The target was a DsrE family protein from Bacillota.

Target sequence: MSNKVLIIIATGEKEKALTGFFFAINSLKNEWFESVKVVLMGPSENLMANNQELQELTSDIFKYESPFACRFIAENNGLSENLVGQGYEVEYVGPIIATFIKAGYLPMVY

Starting minibinder: DLAQFFRQFGLFLNGVKDLAEIIKKGKKKKKSKKKAKRAKKWAKNLFRQAKVFYRKFKKAGVSSDILDLLEDIIEVLAEALSEDSDVFKYKN

Structure prediction before any mutation:
């Protein structure tokens, strides 16, 4: 039974993205799992780069874990500096996701 | 746009303030290994953020007071993250 969770937030929908972030934040605050990792991959990157309310509501995450954001998408949409300035680790996330899954992280996709 | 960057800068400054409070509390009682490593990671992240804001604001021509503040934050974080610092030491 996995005690490690990989939360992938791909959605461009505000409420769905927020649900994923709040699950991650609460999981980290309450230590529900041994490890929680967060990855932005897709429309969520534009969403988090441009939505001030979501930035404010989710800012607590950086105290616990720095989420990853996909570099390919961030660079293609000109978001890299914005996302790094918020605290995201902008990296090529394919190999990162594969590494976490191989290490026994249970993926949850929002 | 510049207004968006100033709002994000506010969130960054709140993060710096919160980290300073965590360090202050840690001086009174040493943190667990997990909490100390988390705080150090966050400090590294804030250090990277500070450099991004410095470049953005310098390019935008903002007041030297803001740039001086960012230089001070960068220097304090660099010192705290140095090998000789005990800011993030922990109890096993």

Every structure and every effect on binding described here came from computation, not experiment.

The first design carried p.Phe5Trp in the binder's helix 1, where the phenylalanine had made no lasting contact with the target. The replacement was computed to be favorable, and this became the working design. Trp5 rested against the target's Glu81 and Asn82, probably because its larger ring spanned a gap that phenylalanine could not.

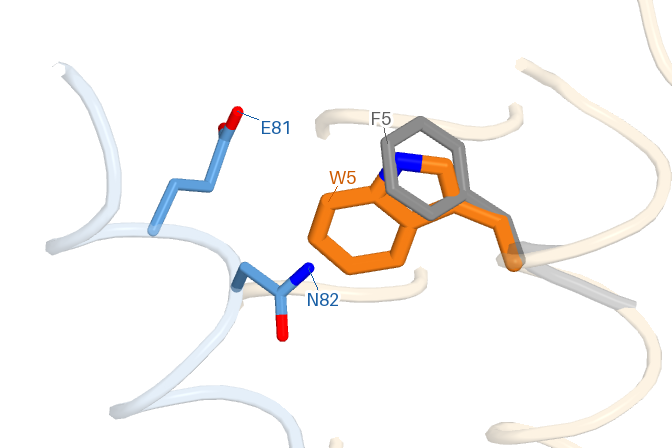
The p.Phe5Trp site with target Glu81 and Asn82, the old side chain in gray, the new in orange and target residues in blue. Each close-up shows one of several predicted models, with close polar atoms joined by dashes; the text follows the consensus of the predictions, so the two can differ.

In helix 2, p.Asn45Met replaced an asparagine that hydrogen-bonded to target Ser66 and the backbone of Gly87. The calculation strongly disfavored it, so Asn45 stayed. Methionine lay against target Phe62, Ser66 and Gly87 without those bonds, and binder Leu11 lost its contacts. A longer, nonpolar side chain may have fitted poorly here and shifted the binder.

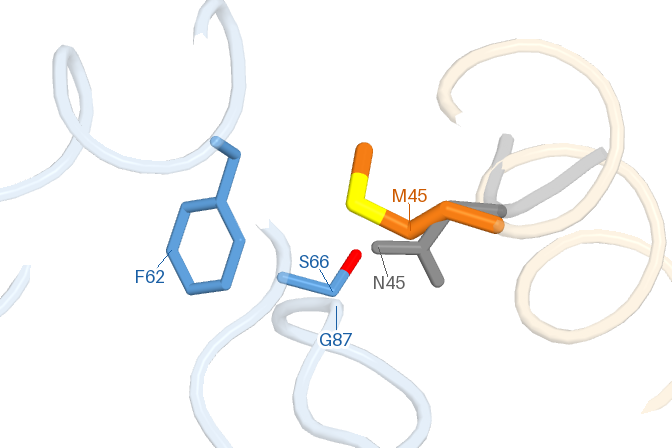
The p.Asn45Met site with target Phe62, Ser66 and Gly87.

The replacement p.Gln49Ala shortened a side chain lying along target Gly85, Gln86 and Gly87. It was predicted to be harmless but no better, and was not adopted. Alanine touched only Gly85, suggesting that glutamine's extra reach added little.

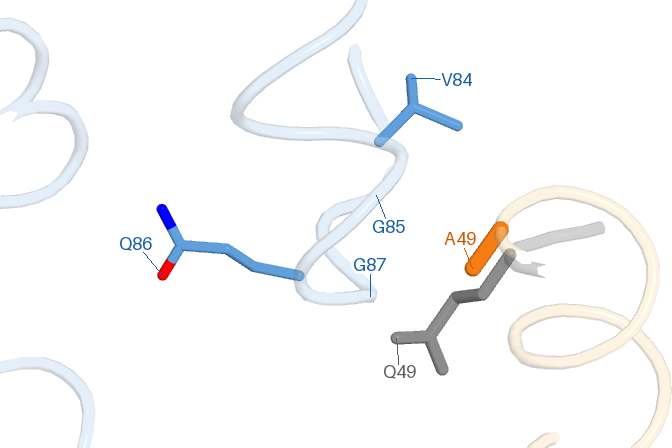
The p.Gln49Ala site with target Val84 through Gly87.

Next came p.Ser32Thr, p.Lys41Arg and p.Trp42Phe together. Ser32 sat in a loop without stable target contacts, Lys41 formed a salt bridge with target Glu65 near the like-charged Lys37, and Trp42 leaned on target Phe62 and Lys63. The combination was expected to help and became the working design. Thr32 remained uninvolved and Phe42 kept tryptophan's partners, while Arg41 added a salt bridge to target Glu89 and a hydrogen bond to the Ser66 backbone. Arginine's broad charged tip can serve several partners, a plausible source of the gain, though no replacement was tested alone.

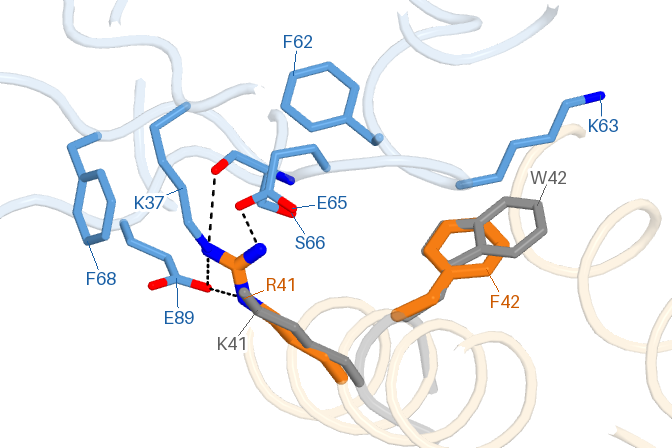
The p.Lys41Arg and p.Trp42Phe sites with target residues including Phe62, Lys63, Glu65, Ser66 and Glu89.

Binder Arg38 lay against target Lys63 and Tyr64 and hydrogen-bonded to the latter's backbone. With p.Arg38Asn, the design was much less likely to bind, by the model, and was dropped. Asparagine only grazed Tyr64, and binder Arg41 lost its links to target Ser66 and Glu89. The new side chain was probably too short to support this edge of the interface.

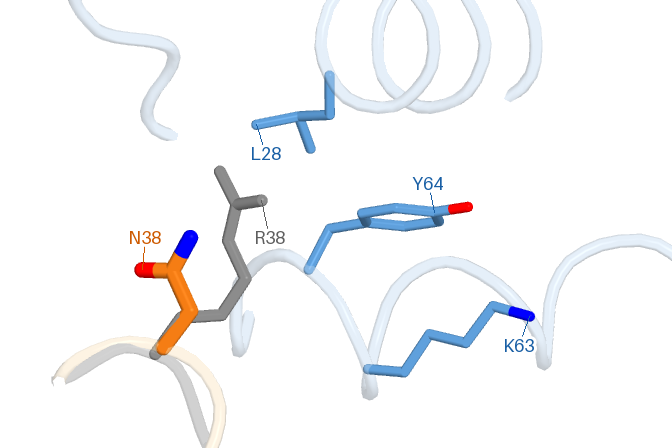
The p.Arg38Asn site with target Leu28, Lys63 and Tyr64.

Another design combined p.Lys34Tyr, p.Arg41Val and p.Asn45Leu. Lys34 had brushed target Glu34, Arg41 had bridged target Glu65 and Glu89, and Asn45 had hydrogen-bonded to target Ser66 and Glu89. The set was computed to be highly unfavorable and was discarded. No reliable bound structure emerged. Stripping polar groups from this charged patch may have been costly, but the blame could not be divided.

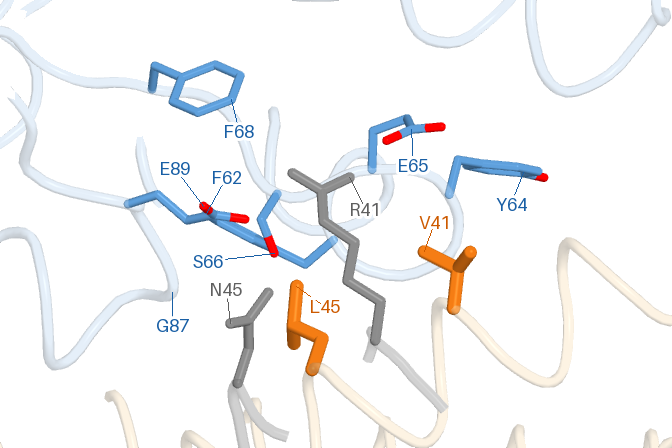
The p.Asn45Leu and p.Arg41Val sites with target residues including Glu65, Ser66, Gly87 and Glu89.

The replacement p.Val52Ala trimmed a valine nestled against target Val84 and Gly85. It was expected to hurt badly, and valine was retained. Alanine scarcely reached either residue, suggesting that valine's branched methyl groups were needed to fill this small nonpolar spot.

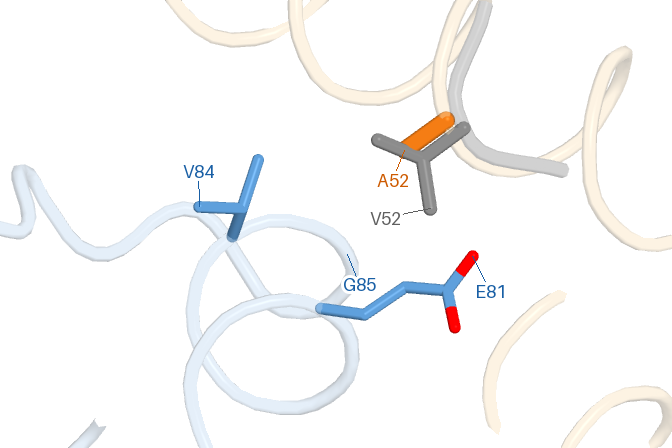
The p.Val52Ala site with target Glu81, Val84 and Gly85.

Then p.Leu11Glu and p.Arg38His were paired. Leu11 had rested on target Gln55 and Glu56, and Arg38 on target Lys63 and Tyr64. The pair was heavily disfavored by the calculation and set aside. The binder could not be placed with confidence. Glutamate may have been repelled by Glu56, and histidine may have lacked reach.

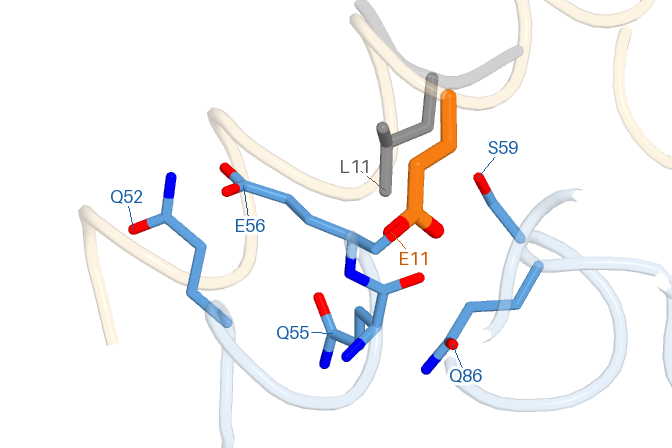
The p.Leu11Glu variant laid onto the earlier design's pose, with target residues including Gln55 and Glu56.

The following design joined p.Gly15Lys to p.Gln49Ala. Gly15 had no persistent target contact, while Gln49 ran along target Gly85 to Gly87, now with hydrogen bonds to the Gly85 and Gln86 backbone. This design was more likely to bind, by the model, and became the working design. Lys15 lay against target Phe62 and hydrogen-bonded to the Gln86 backbone, while Ala49 touched only Gly85. Since Ala49 alone had been neutral in an earlier design, the lysine was the likelier contributor, though the two may have cooperated as it took over the bond to Gln86.

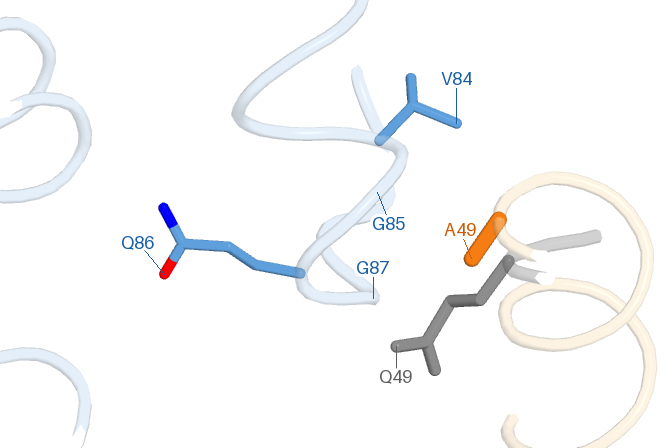
The p.Gln49Ala site with target Val84, Gly85, Gln86 and Gly87.

In helix 2, p.Arg38Phe, p.Arg48Asp and p.Val52Lys came together. Arg38 had bonded to the backbone of target Tyr64, Arg48 had skimmed target Val84 and Glu89, and Val52 had sat against target Glu81 and Val84. They were predicted to be very harmful and were not kept. With no dependable pose, the cause was uncertain, though an acid near Glu89 and a charge in valine's nonpolar spot were both suspects.

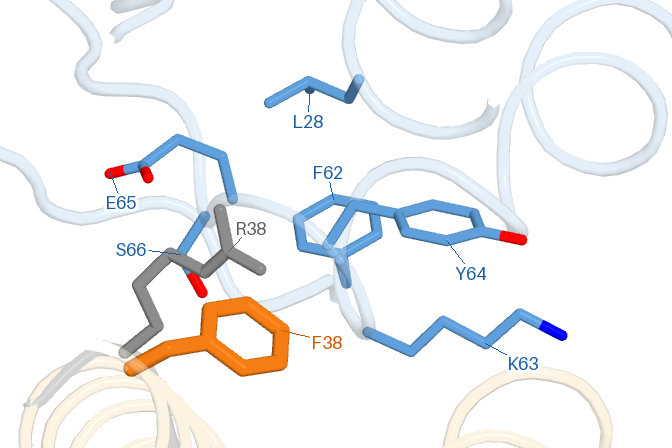
The p.Arg38Phe variant laid onto the earlier design's pose, with target residues including Lys63 and Tyr64.

Another set comprised p.Arg7Gly, p.Phe42Tyr and p.Ala49Asp. The old residues had touched, respectively, target Gln52 (with a hydrogen bond), Phe62 and Lys63, and Gly85. The calculation strongly disfavored the set, leaving the working design unchanged. The predicted complex was too uncertain to interpret. Glycine can destabilize a helix, and burying aspartate against Gly85 could be costly, but neither effect was isolated.

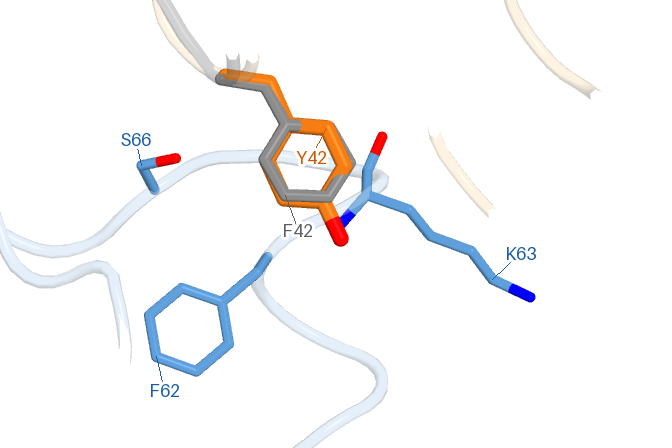
The p.Phe42Tyr variant laid onto the earlier design's pose, with target Phe62, Lys63 and Ser66.

In helix 1, p.Leu11Ala accompanied p.Asp18Phe. Leu11 had covered target Gln55 and Glu56, while Asp18 touched target Lys63 near the like-charged Asp60. This design was far less likely to bind, by the model, and was rejected. Phe18 still met Lys63, but Ala11 made no lasting contact, and binder Ile22 and Phe42 lost Lys63. Either the missing leucine or the bulky new ring could have loosened the fit.

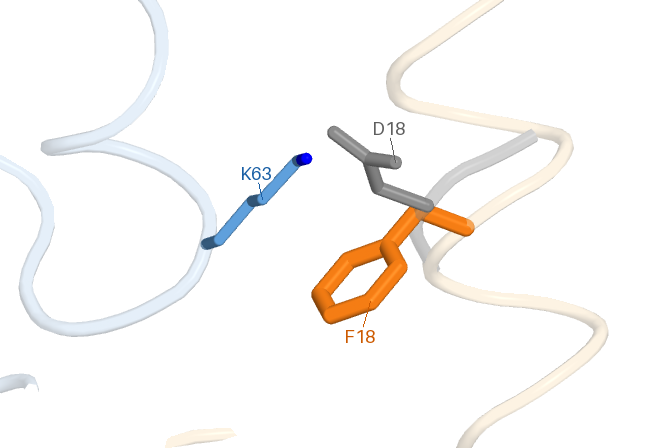
The p.Asp18Phe site with target Lys63.

On its own, p.Leu11Asp replaced the same leucine beside target Gln55 and Glu56. It was computed to be very unfavorable, so leucine remained. No trustworthy pose was found. Aspartate likely sacrificed nonpolar surface while bringing a negative charge near Glu56, consistent with the designs carrying glutamate or alanine here.

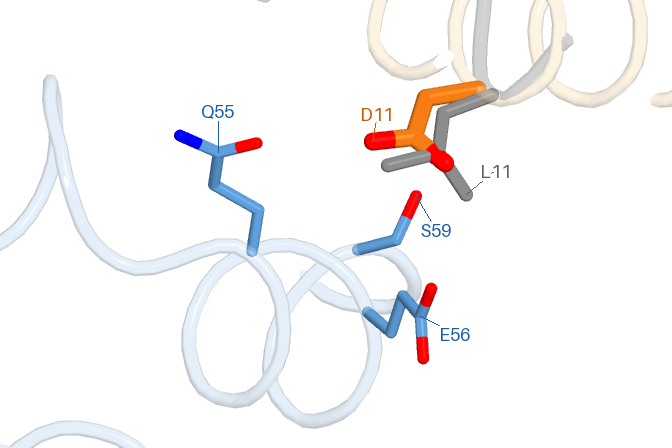
The p.Leu11Asp variant laid onto the earlier design's pose, with target Gln55, Glu56 and Ser59.

In helix 3, p.Ala78Lys altered a residue with no regular target contact. It was expected neither to help nor to hurt, and was not carried forward. Lysine made no lasting contact either, presumably being too far away.

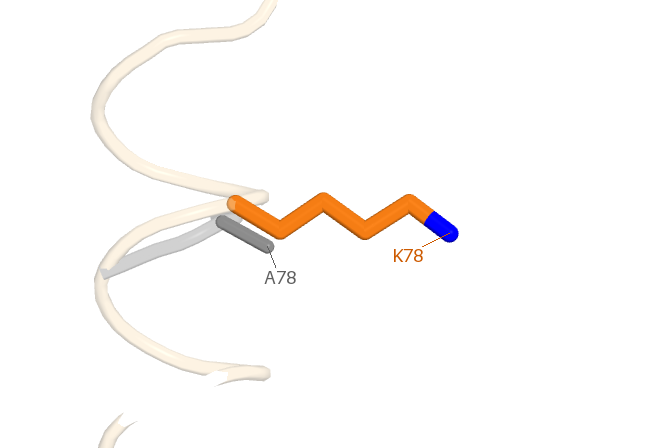
The p.Ala78Lys site, with no target residue close enough to be drawn.

The replacements p.Arg7His and p.Arg38Met removed arginines that hydrogen-bonded to target Gln52 and the Tyr64 backbone, respectively. Together they were predicted to be harmless, without a gain, so both arginines stayed. His7 touched target Gln52 and hydrogen-bonded to Glu56, while Met38 lay against Tyr64. Methionine is long and flexible, unlike the asparagine, histidine and phenylalanine tried there, so reach may have mattered more than charge, although His7 could have masked a loss.

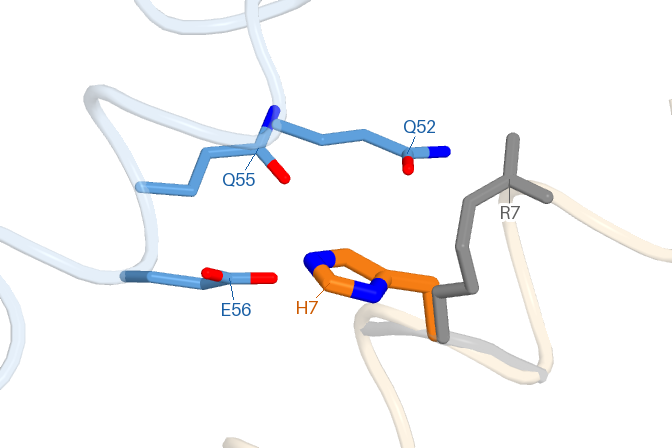
The p.Arg7His site with target Gln52, Gln55 and Glu56.

A further design paired p.Arg41Lys with p.Ala49Gln, restoring the starting residues. Arg41 had engaged target Glu65, Ser66, Phe68 and Glu89, and Ala49 had touched target Gly85. The pair was expected to hurt and was not adopted. Gln49 regained target Gln86 and Gly87, but Lys41 lost arginine's partners while staying near the target's positive Lys37. That loss was the likelier cause, although glutamine might also have competed with binder Lys15.

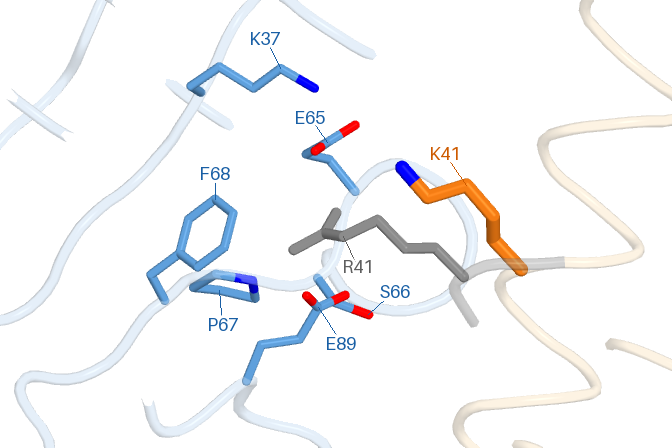
The p.Arg41Lys site with target residues including Lys37, Glu65, Ser66, Phe68 and Glu89.

The best design overall carried p.Phe5Trp, p.Gly15Lys, p.Ser32Thr, p.Lys41Arg, p.Trp42Phe and p.Gln49Ala. It was computed to be far more favorable than the start, with a confidently predicted interface.

Final sequence: DLAQWFRQFGLFLNKVKDLAEIIKKGKKKKKTKKKAKRAKRFAKNLFRAAKVFYRKFKKAGVSSDILDLLEDIIEVLAEALSEDSDVFKYKN

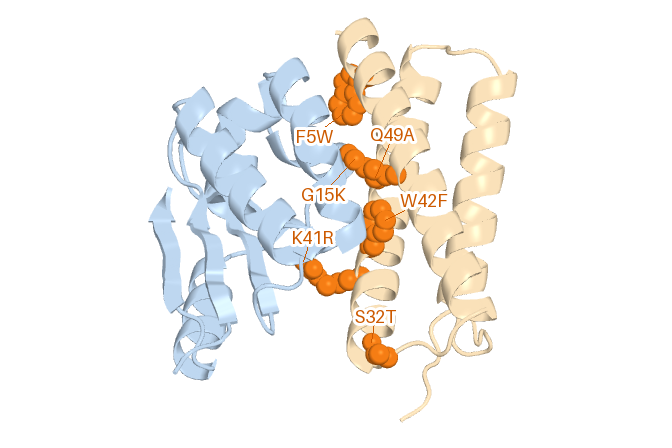
The final complex, with the target in pale blue, the binder in pale orange and side chains that differ from the start as orange spheres.

Against this target, the predictions favored a binder that gripped with helices 1 and 2. In helix 1, they favored a large aromatic at position 5 beside target Glu81, leucine at 11 over Gln55 and Glu56, and probably lysine at 15 reaching Phe62 and Gln86. In helix 2, they favored a long, flexible side chain at 38 beside target Tyr64, a compact polar asparagine at 45, and valine at 52 against Val84. Arginine at 41 between target Glu65 and Glu89, and phenylalanine at 42 against Phe62 and Lys63, were supported only in combination, while alanine sufficed at 49. The calculation argued against an acid at 11, shortening 38 or 52, and a longer nonpolar side chain at 45.